# Mutating a minibinder against a pyridoxamine 5'-phosphate oxidase family protein

The target is a pyridoxamine 5'-phosphate oxidase family protein from Nocardioidaceae.

Target sequence: MPEPAELSYAQCRELIGSGVLGRVAFADDHGIAVLPVNYSIVNEAIVFRTSAYSTLARLPAHETKGAAASFQVDHVDYDTKTGWSVLARGATEVIDDDDELAHIKRTWDPEPWASGPRPIYIRLRFKELSGRRLTAH

Starting binder: MKIVIVEIELIELLGKPYFRVSFEFKDDDSKFEDKPTNGQFVSYPYTEENFKRLKKRIERIKKNGYEVIIE

The two are predicted to dock like this:
Amino acid sequence: MPEPAELSYAQCRELIGSGVLGRVAFADDHGIAVLPVNYSIVNEAIVFRTSAYSTLARLPAHETKGAAASFQVDHVDYDTKTGWSVLARGATEVIDDDDELAHIKRTWDPEPWASGPRPIYIRLRFKELSGRRLTAH
Amino acid sequence: MKIVIVEIELIELLGKPYFRVSFEFKDDDSKFEDKPTNGQFVSYPYTEENFKRLKKRIERIKKNGYEVIIE
């Protein structure tokens, strides 16, 4: 029997934290935006940092239930044409609790590669995890 | 008292070697809400670069006042 292409939740949970750069997708006034972010996994959520002027820093702060968003990360071996992709669906929130920020900064602080200040911490709590195995069969 | 228990396990994901690192933080004064399952682990492809990343992260955690216990 061929291996299933669809990944289990457990496989997705293992893989989602293995990368350093992913993409957050969200709706804004201009349509659908995608933002590359360096990230960490903390307490079943994706945590990343952004500038004070980013759309994500403004949208979650102004909504009562958080802004719906998706996060995607993958790994691909181009020589073998194998790999995987993981998608997390949820909502973003600005993290402004001092104790939580202190914990993240002491343990799993994301390290943005882009220059410039990234003082705003955003989390995306997983509501759904899904993924696919990429095989060259 | 700030203690973290670190567990490192070689695992296989999708036919390739990874190491899983689990962190269990024991903060006396933490008011941060933790979920007790799965929230504090990551798995890395088994490569030299990822071992260096892990070492750097553990050193940062130690510098931030944690006693690290490796199991």
């Amino acid at each position: 029997m061929p291996e299933p292409a669809e990944l289990s939740y457990a496989q997705c949970r293992e893989l989602i934290g293995s990368g350093v750069l992913g993409r957050v997708a969200f709706a804004d006034d201009h349509g659908i935006a995608v933002l590359p972010v360096n990230y960490s996994i903390v307490n079943e959520a994706i945590v990343f940092r952004t500038s004070a002027y980013s759309t994500l820093a403004r949208l979650p702060a102004h909504e009562t239930k958080g802004a719906a968003a998706s996060f995607q990360v993958d790994h691909v071996d181009y020589d073998t044409k194998t790999g995987w992709s993981v998608l997390a669906r949820g909502a973003t929130e600005v993290i402004d609790d001092d104790d939580e920020l202190a914990h993240i900064k002491r343990t799993w602080d994301p390290e943005p590669w882009a220059s410039g200040p990234r003082p705003i911490y955003i989390r995306l709590r997983f509501k759904e995890l899904s993924g696919r195995r990429l095989t060259a069969h | 008292m700030k203690i973290v228990i670190v567990e490192i396990e070689l695992i296989e994901l999708l036919g390739k070697p990874y190491f899983r690192v689990s962190f269990e933080f024991k903060d006396d004064d933490s008011k941060f809400e933790d979920k007790p399952t799965n929230g504090q682990f990551v798995s890395y492809p088994y490569t030299e670069e990822n071992f260096k990343r892990l070492k750097k992260r553990i050193e940062r955690i130690k510098k931030n006042g944690y006693e690290v216990i490796i199991e």

Every structure and change in binding described here is predicted, not measured.

## L13P and F23L

Problem: Binder L13 rests against target E14 and L15, and binder F23 against target W108. Could L13P with F23L give a tighter predicted hold?

Solution: No, a looser one, with no reliable pose. Proline may disrupt its strand, and leucine may cover W108 less well. Only improvements are carried forward, so the starting binder remains the parent sequence.

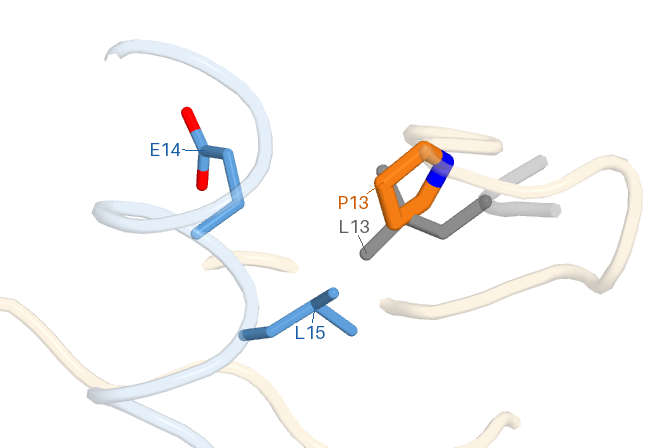
L13P beside target E14 and L15, with the old side chain gray, the new one orange and target residues blue. Each close-up shows one of several predicted models, with close polar atoms joined by dashes; the text goes by what most predictions agree on, which may be fewer bonds.

## F41Y

Problem: Binder F41 lies against target R13 and E14. Is the F41Y variant expected to bind worse?

Solution: No, about equally. Tyrosine keeps that packing and makes a backbone hydrogen bond to R13, so the added hydroxyl seems to matter little.

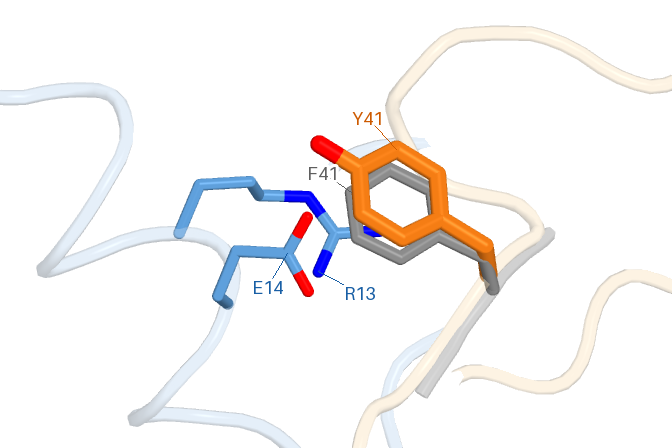
F41Y with target R13 and E14.

## K2R

Problem: Binder K2 sits near the like charge of target R106. Is the K2R variant predicted to bind more strongly?

Solution: Yes, it appears to, and it becomes the parent sequence. Arginine packs against R106, and binder D27 gains a hydrogen bond to target H103. Since the charge is unchanged, these local adjustments may be responsible.

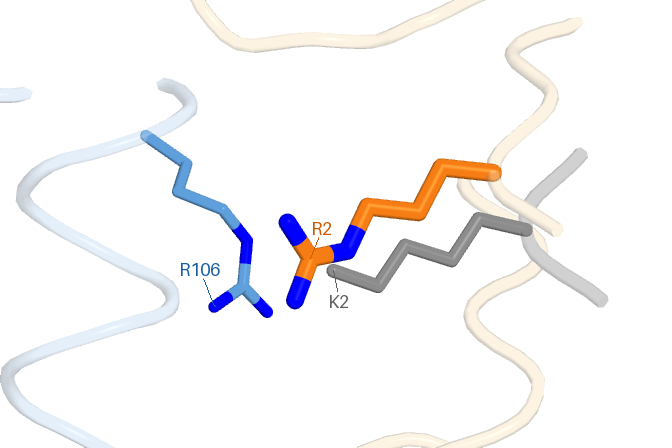
K2R with target R106.

## E67K

Problem: Binder E67 has no lasting contact with the target. Does E67K leave predicted binding intact?

Solution: Yes, essentially untouched. Lysine makes no steady contact either, which probably explains why reversing the charge matters little.

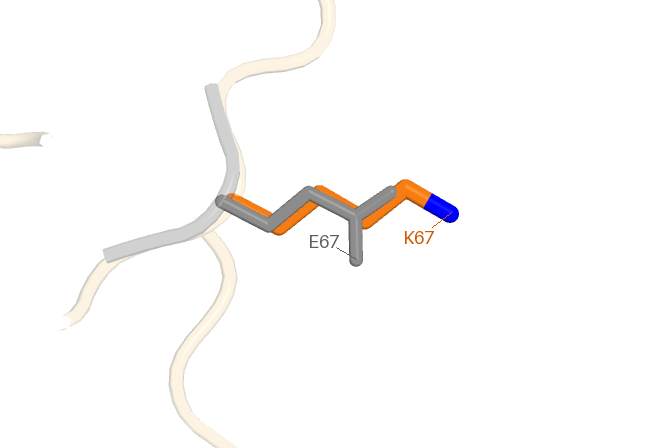
E67K, with no target residue close enough to draw.

## Y18F, R57Y and R60Y

Problem: Binder Y18 touches target L15 and hydrogen-bonds to W84. Binder R57 lies on target W108, while binder R60 grazes target D109 and E111. Could Y18F, R57Y and R60Y cost some predicted grip?

Solution: Yes, the grip loosens greatly, and no dependable pose emerges. Removing a hydroxyl and positive charge near acidic target residues may both contribute, but no mutation can be singled out.

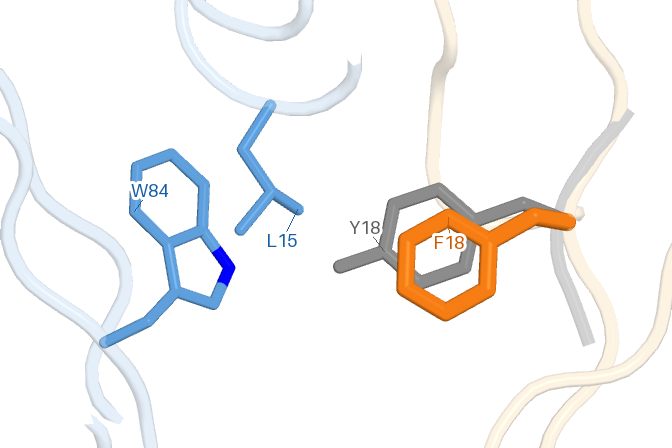
Y18F with target L15 and W84, the variant laid onto the parent's pose.

## N38K, V42N and I61L

Problem: Binder N38 brushes target N43, binder V42 packs against target G17 and W108, and binder I61 skims target R106 and T107. Could N38K, V42N and I61L tighten the predicted hold?

Solution: Yes, and all three enter the parent sequence. Binder K38 has no steady partner, N42 keeps target G17, and L61 settles against target T107. Binder D34 gains a salt bridge to target R125, while binder Y18 loses its bond to target W84. A better overall fit is plausible, but the credit cannot be divided.

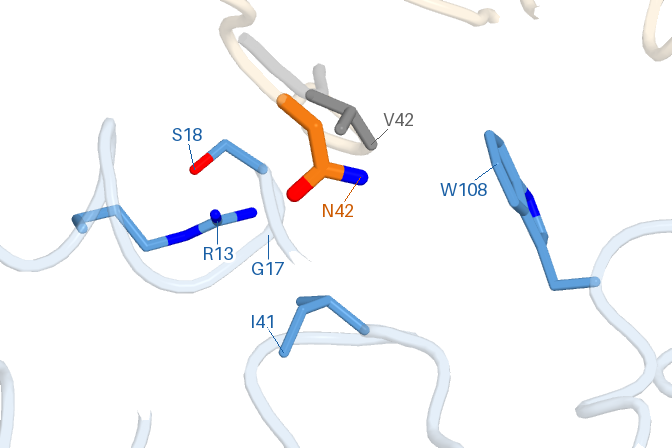
V42N with target R13, G17, S18, I41 and W108.

## F32K and F41R

Problem: Binder F32 covers target D99, E100 and H103. Binder F41 packs against target R13 and E14. Is the F32K, F41R variant expected to bind worse?

Solution: Yes, worse. Binder R41 forms a salt bridge with target E14, but binder K32 finds no stable contact. Opposite charges apparently fail to make up for the lost aromatic packing.

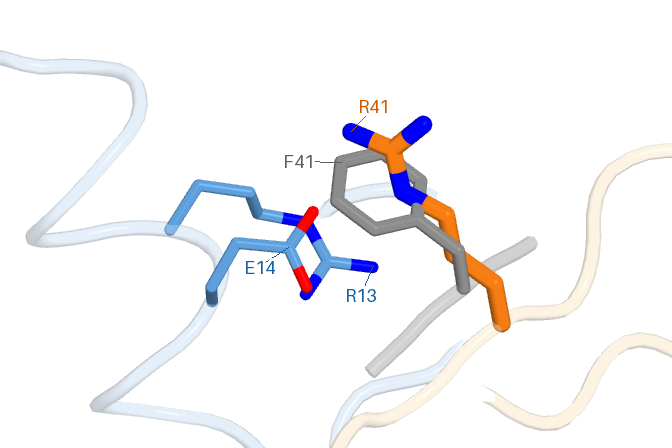
F41R with target R13 and E14.

## P45F

Problem: Binder P45, on a strand, makes no steady target contact. Is the P45F variant predicted to bind more strongly?

Solution: No, it appears to bind more weakly. Phenylalanine finds no partner, the pose shifts, and the salt bridge from binder D34 to target R125 disappears. Proline may help shape the binder's backbone.

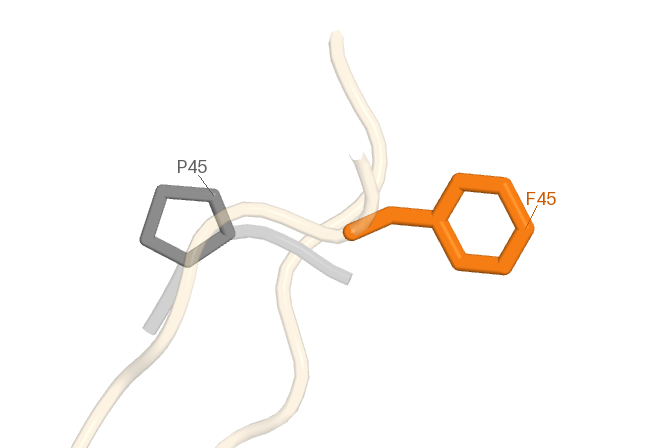
P45F, with no target residue close enough to draw.

## R2D

Problem: Binder R2 packs against target R106 despite their like charges. Does R2D leave predicted binding intact?

Solution: Yes, essentially unchanged, so the parent sequence keeps R2. Aspartate forms a salt bridge with R106, but binder D27 loses its own bridge to that residue and its bond to target H103. The gains and losses may cancel.

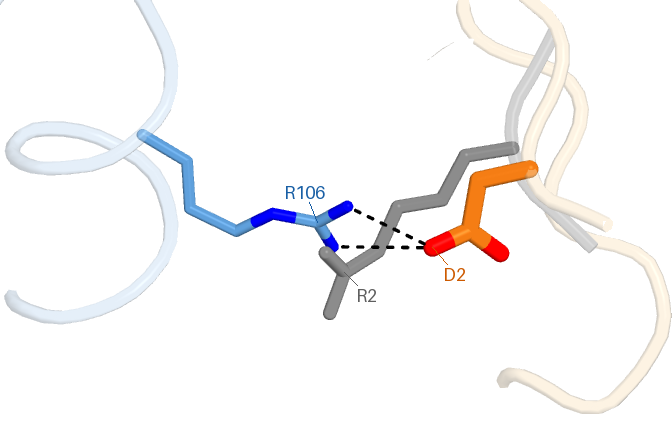
R2D with target R106.

## E33F

Problem: Binder E33 sits in a loop without a steady target partner. Could E33F cost some predicted grip?

Solution: No, the grip tightens, and E33F joins the parent sequence. The ring packs against target N43 and H103, while binder D29 takes over from D27 in bonding to H103. Turning an idle side chain into a packing contact is the likely benefit.

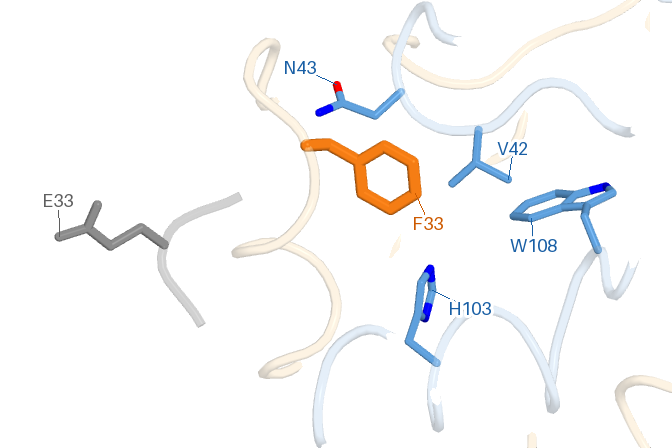
E33F with target V42, N43, H103 and W108, the old binder laid onto the new pose.

## F41I and S43T

Problem: Binder F41 lies on target R13 and E14, and binder S43 touches and hydrogen-bonds to E14. Could F41I with S43T give a tighter predicted hold?

Solution: No, a much looser one. Threonine keeps the hydrogen bond, but isoleucine only grazes target E14 and G17, and the backbone bond to R13 is gone. This surface may need a broad, flat ring.

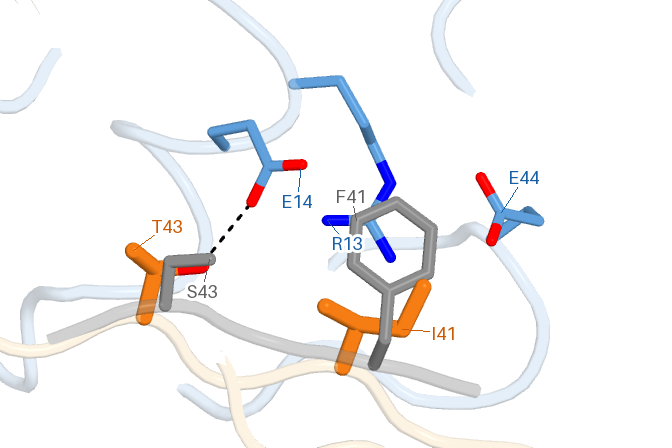
F41I and S43T with target R13, E14 and E44.

## F33Q and Y44F

Problem: Binder F33 rests on target N43 and H103, and binder Y44 on target S18. Is the F33Q, Y44F variant expected to bind worse?

Solution: Yes, far worse. Binder F44 still meets target S18, but Q33 makes no lasting contact, and binder D29 lets go of target H103 and R106. Given the E33F result, losing that ring is the likelier cause, though Y44F may contribute.

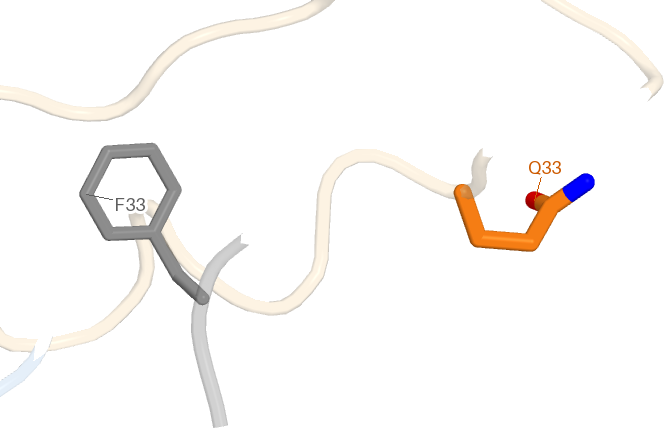
F33Q, the old binder laid onto the new pose, with no target residue close enough to draw.

## R20K, F41Y and Y66V

Problem: Binder R20 forms a salt bridge with target E14, and binder F41 lies on target R13 and E14. Binder Y66 packs against target R106 and T107, hydrogen-bonding to R106. Is the R20K, F41Y, Y66V variant predicted to bind more strongly?

Solution: No, it appears to bind far more weakly. Binder K20 and Y41 preserve the old contacts, whereas V66 has no steady partner, and binder D29 loses target H103 and R106. F41Y alone was tolerated earlier, so suspicion falls on Y66V, without clearing R20K.

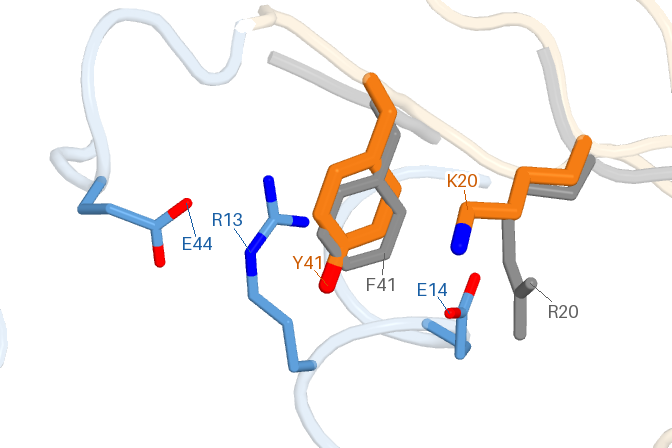
F41Y and R20K with target R13, E14 and E44.

## S30A and I58L

Problem: Binder S30 and I58 both lie in helices, and neither steadily touches the target. Do S30A and I58L leave predicted binding intact?

Solution: Yes, and they improve it, so both enter the parent sequence. Neither new residue makes a steady contact, although binder Y66 gains a hydrogen bond to target H103. Alanine and leucine both favor helices, which suggests an indirect benefit.

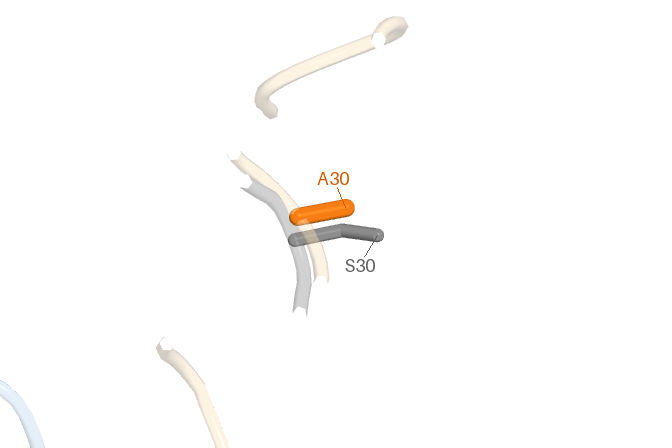
S30A, with no target residue close enough to draw.

## R2K and N42V

Problem: Binder R2 leans on target R106, and binder N42 on target G17. Could restoring the starting residues, with R2K and N42V, cost some predicted grip?

Solution: Yes, the grip loosens. Lysine still packs against R106, but valine only brushes target G17 and I41. Binder Y44 loses target S18, and binder Y66 its bond to target H103. Either reversal might disturb the fit.

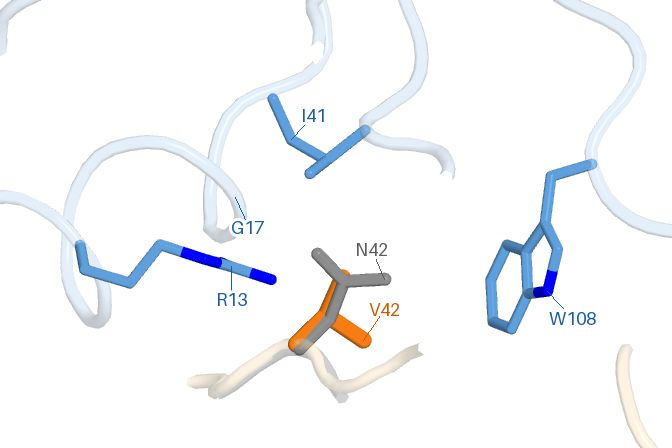
N42V with target R13, G17, I41 and W108.

## P45F in the current parent sequence

Problem: Binder P45 now lightly touches target S18. Could P45F give a tighter predicted hold here?

Solution: No, a looser one again. The ring gains no steady contact, and the bond from binder Y66 to target H103 is lost. This too suggests a structural role for proline.

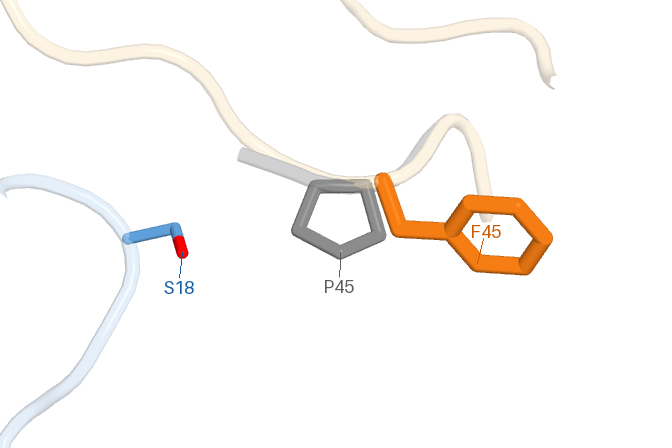
P45F with target S18.

## S43T

Problem: Binder S43 packs against target E14 and hydrogen-bonds to it. Is the S43T variant expected to bind worse?

Solution: No, about equally, and serine stays. Threonine keeps both interactions, presumably because it also carries a hydroxyl on a short side chain. This points to F41I as the main trouble in their earlier pairing, although the parent sequence has since changed.

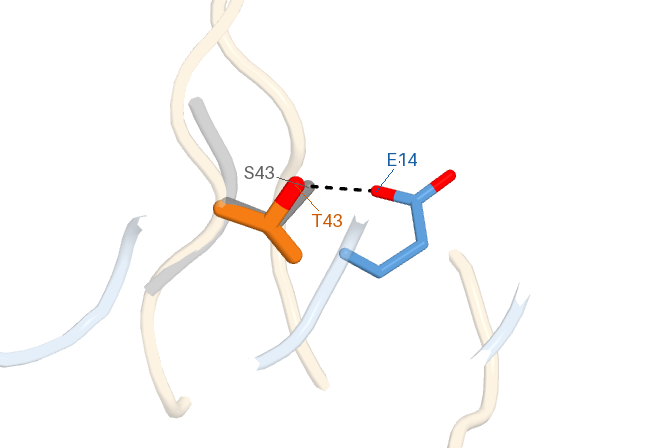
S43T with target E14.

## S43T and P45F

Problem: Binder S43 bonds to target E14, and binder P45 grazes target S18. Is the combined S43T, P45F variant predicted to bind more strongly?

Solution: No, it appears to bind far more weakly. Binder F45 now packs against target E14, G17 and S18. However, binder T43 trades E14 for a backbone bond to target R13, and binder Q40 loses target I41, N43 and W108. The strand seems to sit differently, with new contacts that do not repay the old.

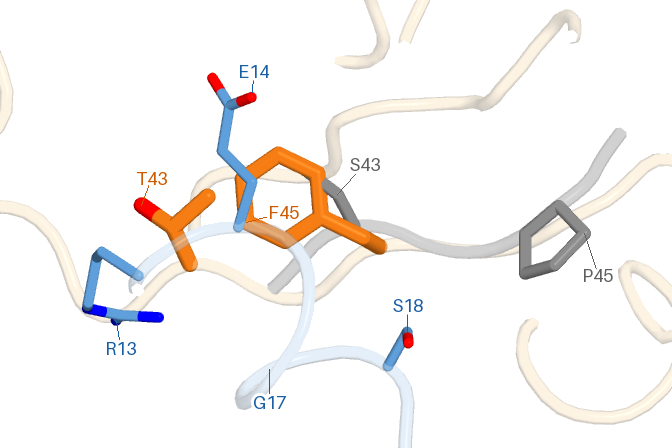
P45F and S43T with target R13, E14, G17 and S18, the old binder laid onto the new pose.

## What the target wants from a binder

The best design carries K2R, S30A, E33F, N38K, V42N, I58L and I61L. It is predicted to bind far better than the starting binder, with a confidently modelled interface.

Final binder: MRIVIVEIELIELLGKPYFRVSFEFKDDDAKFFDKPTKGQFNSYPYTEENFKRLKKRLERLKKNGYEVIIE

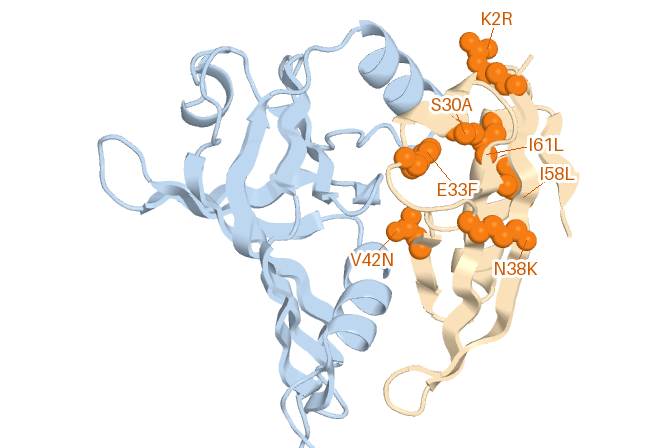
The final complex, with the target pale blue, the binder pale orange and side chains that differ from the start as orange spheres.

Around target R13, E14 and L15, the predictions favor an aromatic ring at binder position 41 and a small hydroxyl-bearing residue at 43. The modelled interface also keeps nonpolar packing from binder L13 and Y18 and a positive charge at 20, facing target E14.

Along target D99 to W108, they favor large rings at binder positions 32, 33 and 66, alongside F23 and F25. Binder R57 and R60 reach target W108 and E111, and arginine or aspartate serves at binder position 2. The helix-friendly A30 and L58 are favored as a pair, and K38, N42 and L61 as a group. Much of this evidence comes from combined mutations, so individual roles remain inferences.

The predictions argue against trading interface rings for smaller or charged side chains, putting proline into the first strand, or replacing binder P45 with phenylalanine. A new salt bridge or packing contact seems to help only when the surrounding fit survives.